# Design review: a minibinder against Cas2

Cas2 is a CRISPR-associated endoribonuclease that works with Cas1 to add new spacers to CRISPR arrays. The site considered here is mostly β-strand, with a hydrophobic face bordered by polar and charged residues.

Target sequence: MKTRRRRYLVAYDIREPGRLRRICKLMEAHGERLQYSVFICDLNRSELIHLRAAGEKIMNLAVDSVVIVDLGEIGEDRFIFVGHHEDLPTRGPQIV

Starting binder, 89 residues: MKKPVVYEILDKKTGNVLAYVLLMLKRDGLMMVIPVRRKDGTIEVTVEYGEPTEEEYKKRLREFIKRNPDLKEYEEEFLEAFRIFKEEN

Structure prediction before any mutation:
């Protein structure tokens, strides 16, 4: 099966509100938000290439950052949020 | 130029990836994202925010290790990740 999906964690810091909104929309099309600026995306290779290319077109590469970590084969995952002094974001896009 | 850090923590017995430490400096503080592969094959992801100081990082790391005591033997790896973060930022 050539189009097997893997699970990726995607975290980003986008410094301008307009670009941030566009990155959030892109991420929502490819995955699920875990927390503000953190997504889980289940992607095959073609989808990963598309996500990277689309993200690079939105980013200002001089000041923005996107990190993608290959978490491996898709399985049951647990997601834990810890914040002592922070409001956790609601689901969906946020202006920062 | 700020740079995020992704530090890979290898299981000392198997050599397989046990966890990642992702450190990213944001306007509202240091974001720490730690996916951990559990023995049952699931991945648990912790996301924390705090001040980007060594003192605050060590405090949060100790609380994380209390919640994850099986990771105590990897404390130095977490500290190395922060050292790299400070060197890059």

The binder's fourth strand pairs backbone to backbone with target Arg78, Ile80 and Val82. Its second and third strands cover target Leu9, Val67, Val69 and Leu71 and reach toward Asp13. All structures here are modeled, and every binding outcome is a prediction drawn from them, not a measurement. Each variant is made from the parent, the best design so far.

## 1. E44Q

E44Q is predicted to bind about as well as the parent and is not kept. On the binder's fourth strand, Glu44 rests against target Ile80, while the neutral glutamine only grazes Ile80 and Val82. Neither the charge nor that packing appears to matter much.

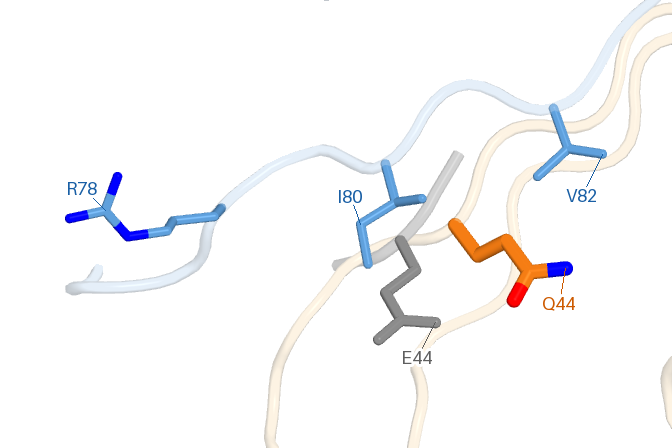
E44Q, with the old side chain in gray, the new one in orange, and target Arg78, Ile80 and Val82 in blue. Only one of the repeated predictions is pictured each time, with dashes for its possible hydrogen bonds; the description keeps to bonds found in a majority of the models.

## 2. E48N

With E48N, predicted binding is essentially unchanged, and the parent stays. Both glutamate and the shorter, neutral asparagine lie against target Val82 from the fourth strand, which suggests that this contact needs neither length nor charge.

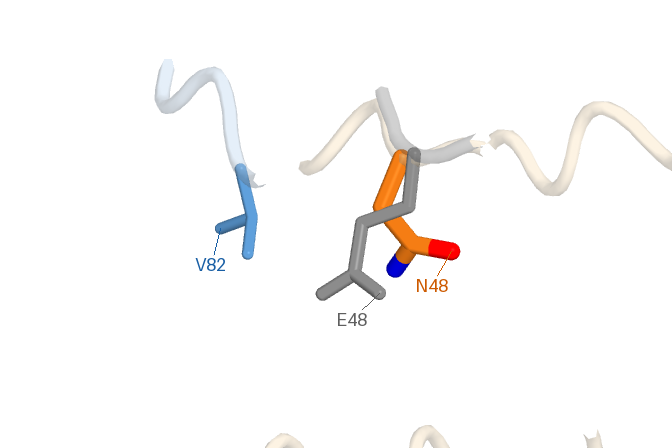
E48N beside target Val82.

## 3. M24Y

M24Y is predicted to bind far worse and is dropped. Binder Met24, on the second strand, fits against target Tyr12 and Asp13. A rigid ring may be too bulky where a flexible methionine fits, but the variant has no reliable pose in which to check this.

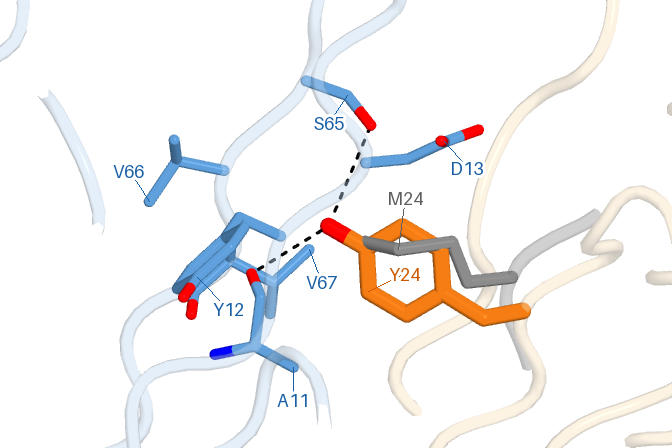
M24Y among target Ala11, Tyr12, Asp13, Ser65 and Val67.

## 4. Y20L

The Y20L variant is predicted to bind worse, so the tyrosine remains. Leucine preserves this second-strand position's contact with target Val69. The cost may come from losing the broad ring, the polar hydroxyl or both.

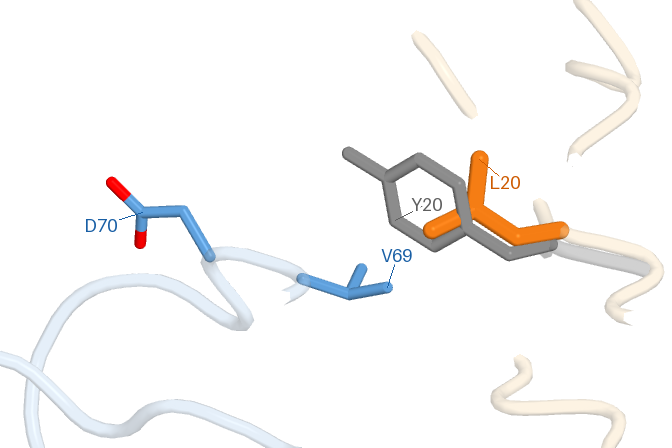
Y20L near target Val69 and Asp70.

## 5. Y20Q

Y20Q leaves predicted binding about level and does not replace the parent. Glutamine still touches target Val69 and adds a hydrogen bond to the backbone of Asp70. Since leucine fares worse here, a polar tip that reaches the target backbone may compensate for the missing ring.

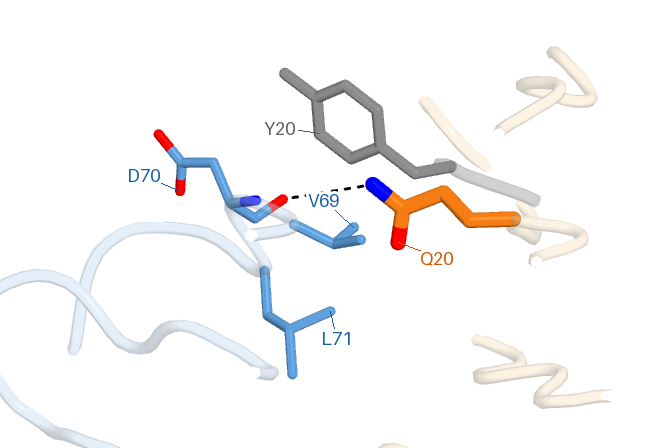
Y20Q with target Val69, Asp70 and Leu71.

## 6. V6F + I43E + T46M

Together, V6F + I43E + T46M give a variant that is predicted to bind far worse and is set aside. It cannot be placed on the target with confidence. In the parent, binder Val6 on the first strand only brushes target Val67 and Val69, as Thr46 on the fourth does Ile80 and Val82. Binder Ile43 lies against target Leu71 and bonds to Asp77 through its backbone. A glutamate between a hydrophobic residue and an acid is a plausible liability, but no mutation is isolated.

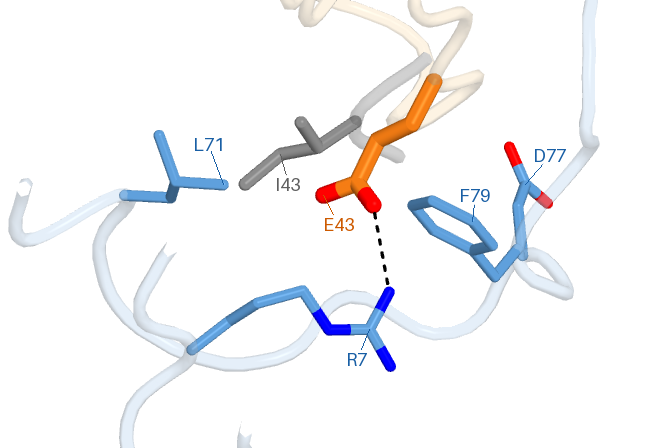
I43E amid target Arg7, Leu71, Asp77 and Phe79.

## 7. M31W + V45D + V47L

M31W + V45D + V47L is predicted to bind far worse, and the parent stands. In the parent, binder Met31 on the third strand meets target Val38. On the fourth, Val45 contacts target Leu9 and Phe79, and Val47 contacts target Gln35 and Phe81. Aspartate is costly to bury and forms strands poorly, so V45D could disrupt the pairing. With no dependable pose, the bulkier tryptophan and leucine remain suspects too.

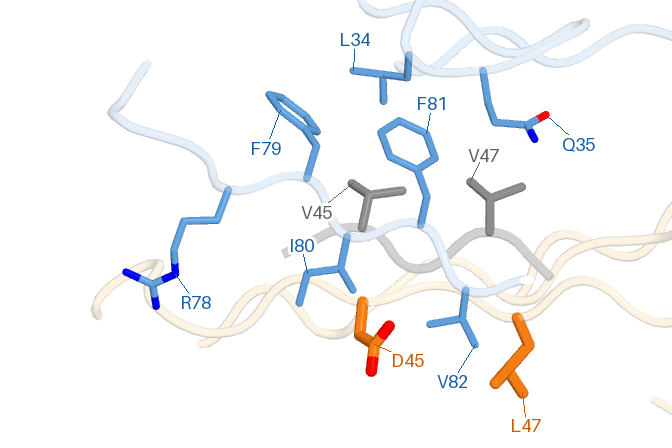
V45D and V47L laid onto the parent's pose, near target Gln35, Phe79, Ile80 and Phe81.

## 8. E8K + R27S + M32K

E8K + R27S + M32K is predicted to bind far better and becomes the parent. Binder Met32, on the third strand, has no steady partner, whereas Lys32 forms a salt bridge with target Asp13 and hydrogen bonds to Ser37 and the Tyr12 backbone. In the nearby binder loop, Ser27 settles against target Arg15, which the like-charged Arg27 only skims. Position 8, on the first strand, makes no lasting contact either way.

The pose also shifts. Binder Tyr20 now reaches target Leu71 and the Asp70 backbone, while binder Lys26 gives up its bond to target Tyr12. Lys32 offers an attractive explanation, since its amine suits a cluster of oxygen atoms, but the gain belongs to the mutations as a set.

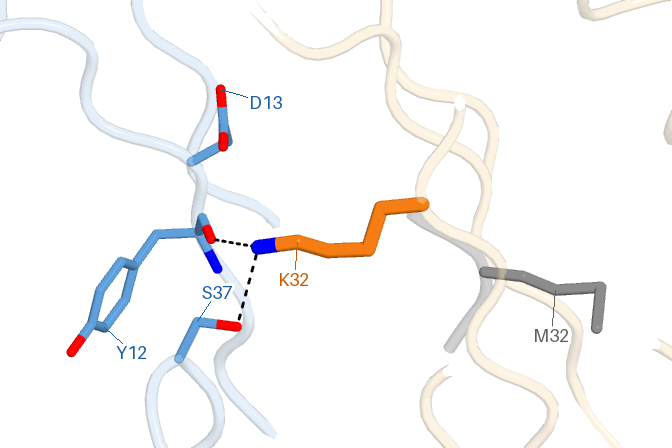
M32K with target Tyr12, Asp13 and Ser37, the old binder laid onto the new pose.

## 9. Y20M

Y20M is predicted to bind far worse than the new parent and is discarded. Binder Tyr20 spans target Val69 and Leu71 while bonding to the Asp70 backbone. Methionine offers neither a flat ring nor a side-chain hydrogen bond donor, which may be why no convincing pose emerges.

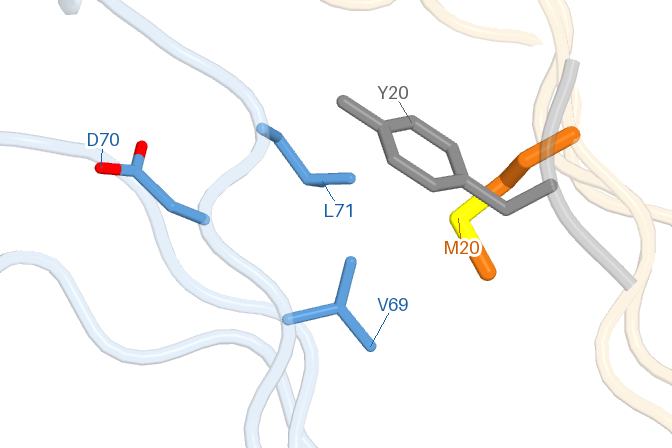
Y20M beside target Val69, Asp70 and Leu71.

## 10. L22F

With L22F, the design is predicted to bind far worse, so leucine stays. From the second strand, Leu22 sits on target Val67 and Val69, and phenylalanine also reaches Leu9 and Ala11. Meanwhile, binder Lys32 loses its salt bridge to target Asp13. The ring may crowd an already filled space, so touching more residues need not mean fitting better.

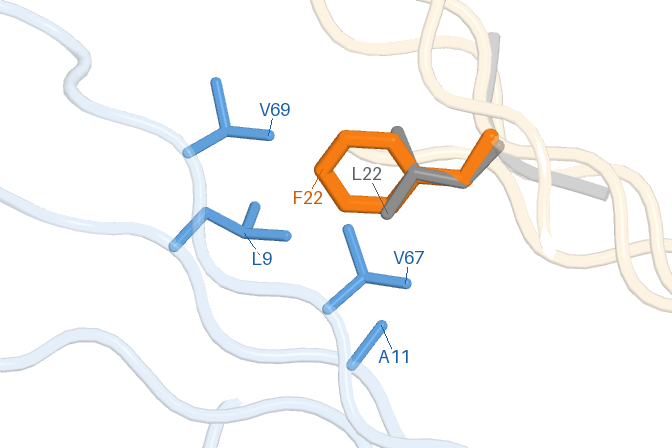
L22F among target Leu9, Ala11, Val67 and Val69.

## 11. T42I

T42I makes no appreciable difference to predicted binding and is not carried forward. On the fourth strand, isoleucine retains threonine's contact with target Ile80 and adds Arg78. Both side chains are β-branched and suit a strand, and the extra hydrophobic surface seems to bring little.

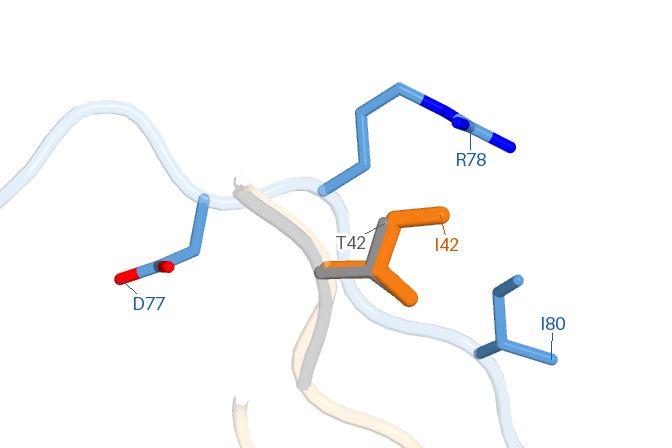
T42I near target Asp77, Arg78 and Ile80.

## 12. I43R

The I43R variant is predicted to bind far worse and is not kept. Binder Ile43 nestles against target Asp77 and Phe79. Arginine gains a salt bridge with Asp77 and hydrogen bonds to the target backbone at Leu71 and Glu73, but it leaves Phe79 and approaches the positive Arg7. The pose shifts, and binder Tyr20 loses target Asp70 and Leu71. The new polar bonds apparently cannot offset the repulsion and displaced packing.

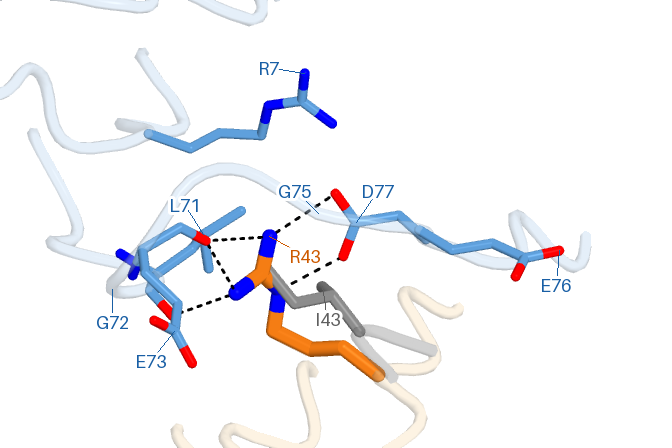
I43R with target Arg7, Leu71, Glu73 and Asp77, the old binder laid onto the new pose.

## 13. K26R

K26R is predicted to bind better, making it the new parent. At the end of the second strand, both lysine and arginine lie against target Asp13 and form a salt bridge with it. Arginine also comes near the like-charged target Arg15, and binder Lys32 loses its own bridge to Asp13. The broader guanidinium group may engage the acid more favorably, though the contacts do not clearly explain the gain.

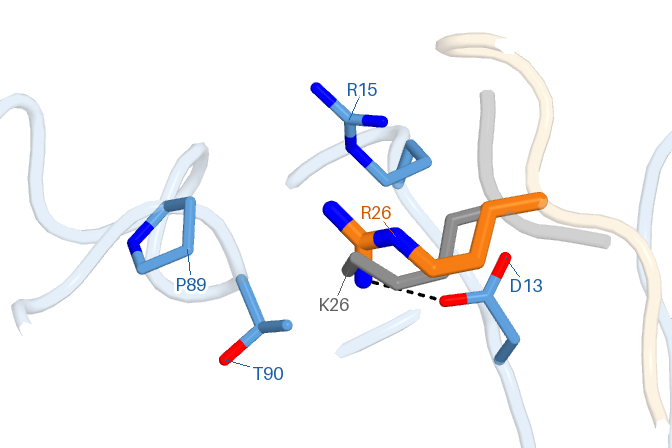
K26R with target Asp13, Arg15, Pro89 and Thr90.

## 14. Y20Q + K32M + E48F

Y20Q + K32M + E48F is predicted to bind far worse, leaving the parent in place. In a shifted pose, binder Gln20 keeps the bond to the target's Asp70 backbone but loses Val69 and Leu71. Binder Met32 cannot reproduce lysine's hydrogen bonds to target Tyr12 and Ser37, which pass to binder Arg26. Phe48 rests on target Val82, whereas Glu48 only skims target Gly83 and His84. Y20Q alone is neutral in the starting design, but that tolerance may not carry over to this parent.

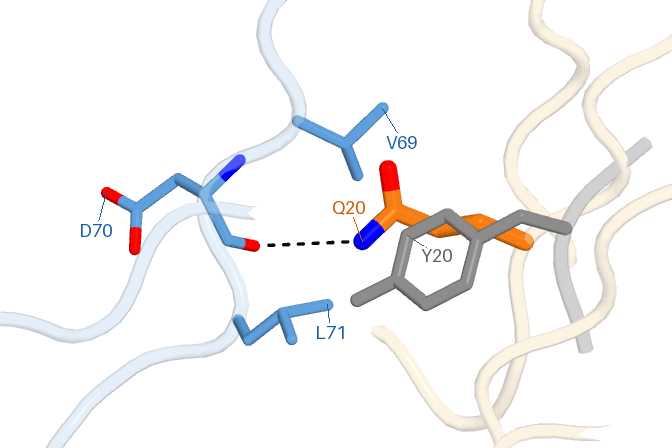
Y20Q beside target Val69, Asp70 and Leu71.

## 15. R67K

R67K yields a design that is predicted to bind far worse and is rejected. Arg67 reaches from the binder's first helix to target Val82, while lysine holds no stable contact. Binder Arg38 also loses its bond to the target's Glu73 backbone. Because the charge is conserved, arginine's reach or shape probably matters, although these changes seem small for so large an effect.

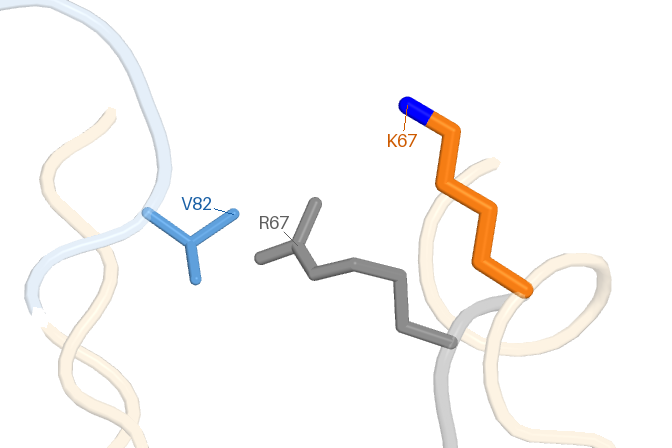
R67K near target Val82.

## 16. Y20A + K32M + T42V

The combination Y20A + K32M + T42V is predicted to bind far worse and goes no further. Binder Ala20 loses the tyrosine's hold on target Val69, Asp70 and Leu71, and Met32 only brushes target Ser37 and Val38 in place of lysine's hydrogen bonds. Binder Arg26 also loses its salt bridge. Since Val42 keeps the contact with target Ile80, and isoleucine is tolerated at this position, the other mutations are the likelier causes.

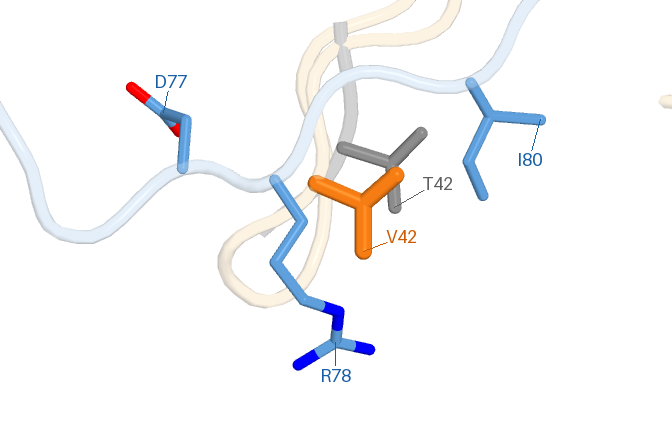
T42V with target Asp77, Arg78 and Ile80.

## 17. Y20M + E48K + R67K

Y20M + E48K + R67K is predicted to bind far worse, and the parent is retained. No trustworthy pose results. The variant replaces binder Tyr20, which covers target Val69 and Leu71, and binder Arg67, which meets target Val82. Y20M and R67K are each very damaging alone, so little can be learned about E48K at the fringe of the interface.

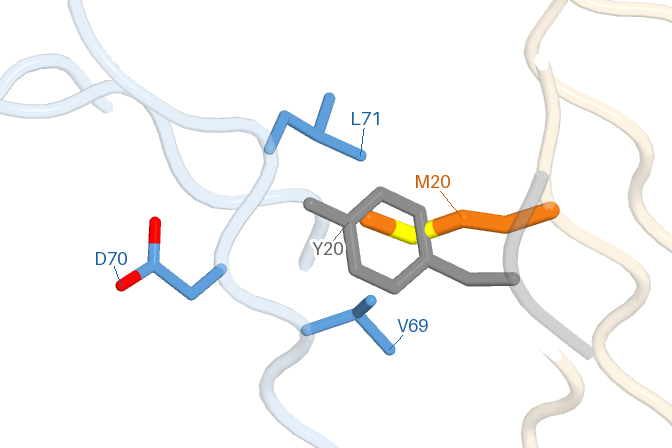
Y20M near target Val69, Asp70 and Leu71.

## 18. R26Q + I34V + R67K

With R26Q + I34V + R67K, the design is predicted to bind far worse and is not adopted. Binder Gln26 only grazes target Asp13, without arginine's salt bridge, and Lys67 again loses target Val82. On the third strand, I34V trades faint contact with target Ala11 and Val38 for faint contact with Leu9. R67K could account for the result by itself, so the cost of R26Q remains uncertain.

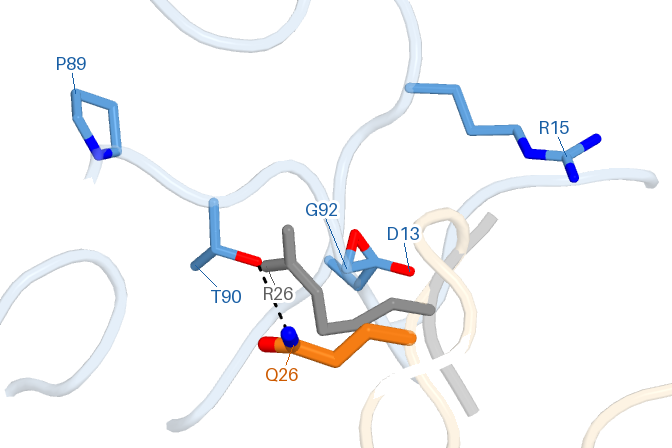
R26Q with target Asp13, Arg15, Pro89 and Thr90.

## The resulting design

The best design carries E8K + K26R + R27S + M32K. It is predicted to bind far better than the starting binder, and its interface is modeled with confidence.

Final sequence: MKKPVVYKILDKKTGNVLAYVLLMLRSDGLMKVIPVRRKDGTIEVTVEYGEPTEEEYKKRLREFIKRNPDLKEYEEEFLEAFRIFKEEN

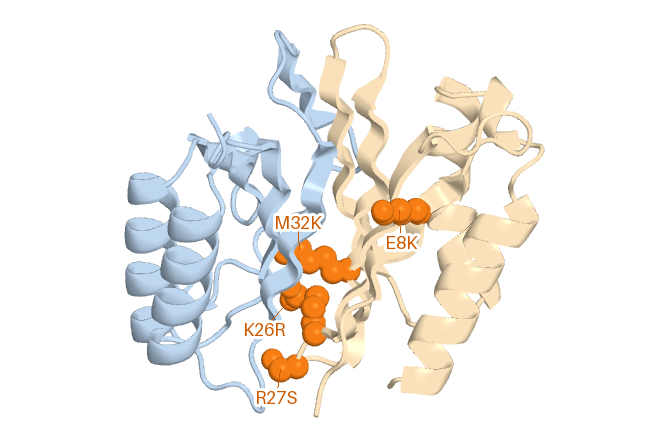
The final complex, with the target in pale blue, the binder in pale orange and side chains that differ from the start as orange spheres.

## What Cas2 wants from a binder

The predictions favor a binder strand paired with target Arg78, Ile80 and Val82, with a hydrophobic Ile43 against target Leu71 and Phe79. Across the target's sheet, they favor closely fitted side chains: a flexible Met24 near target Ala11 and Tyr12, a medium-sized Leu22 over target Val67 and Val69, and Tyr20, which combines ring packing with a hydrogen bond to the target's Asp70 backbone.

At the polar end, the favored arrangement has binder Arg26 paired with target Asp13, and binder Lys32 donating hydrogen bonds to target Ser37 and the Tyr12 backbone. Binder Ser27 and Asp28 supply polar and acidic partners for target Arg15. Near target Val82, binder position 67 prefers arginine to lysine.

Binder positions 42, 44 and 48 tolerate the single mutations tried, without gain. The predictions argue against aromatic bulk at 22 or 24, leucine or methionine at 20, and charge at 43 and possibly 45, even where the new side chain adds contacts.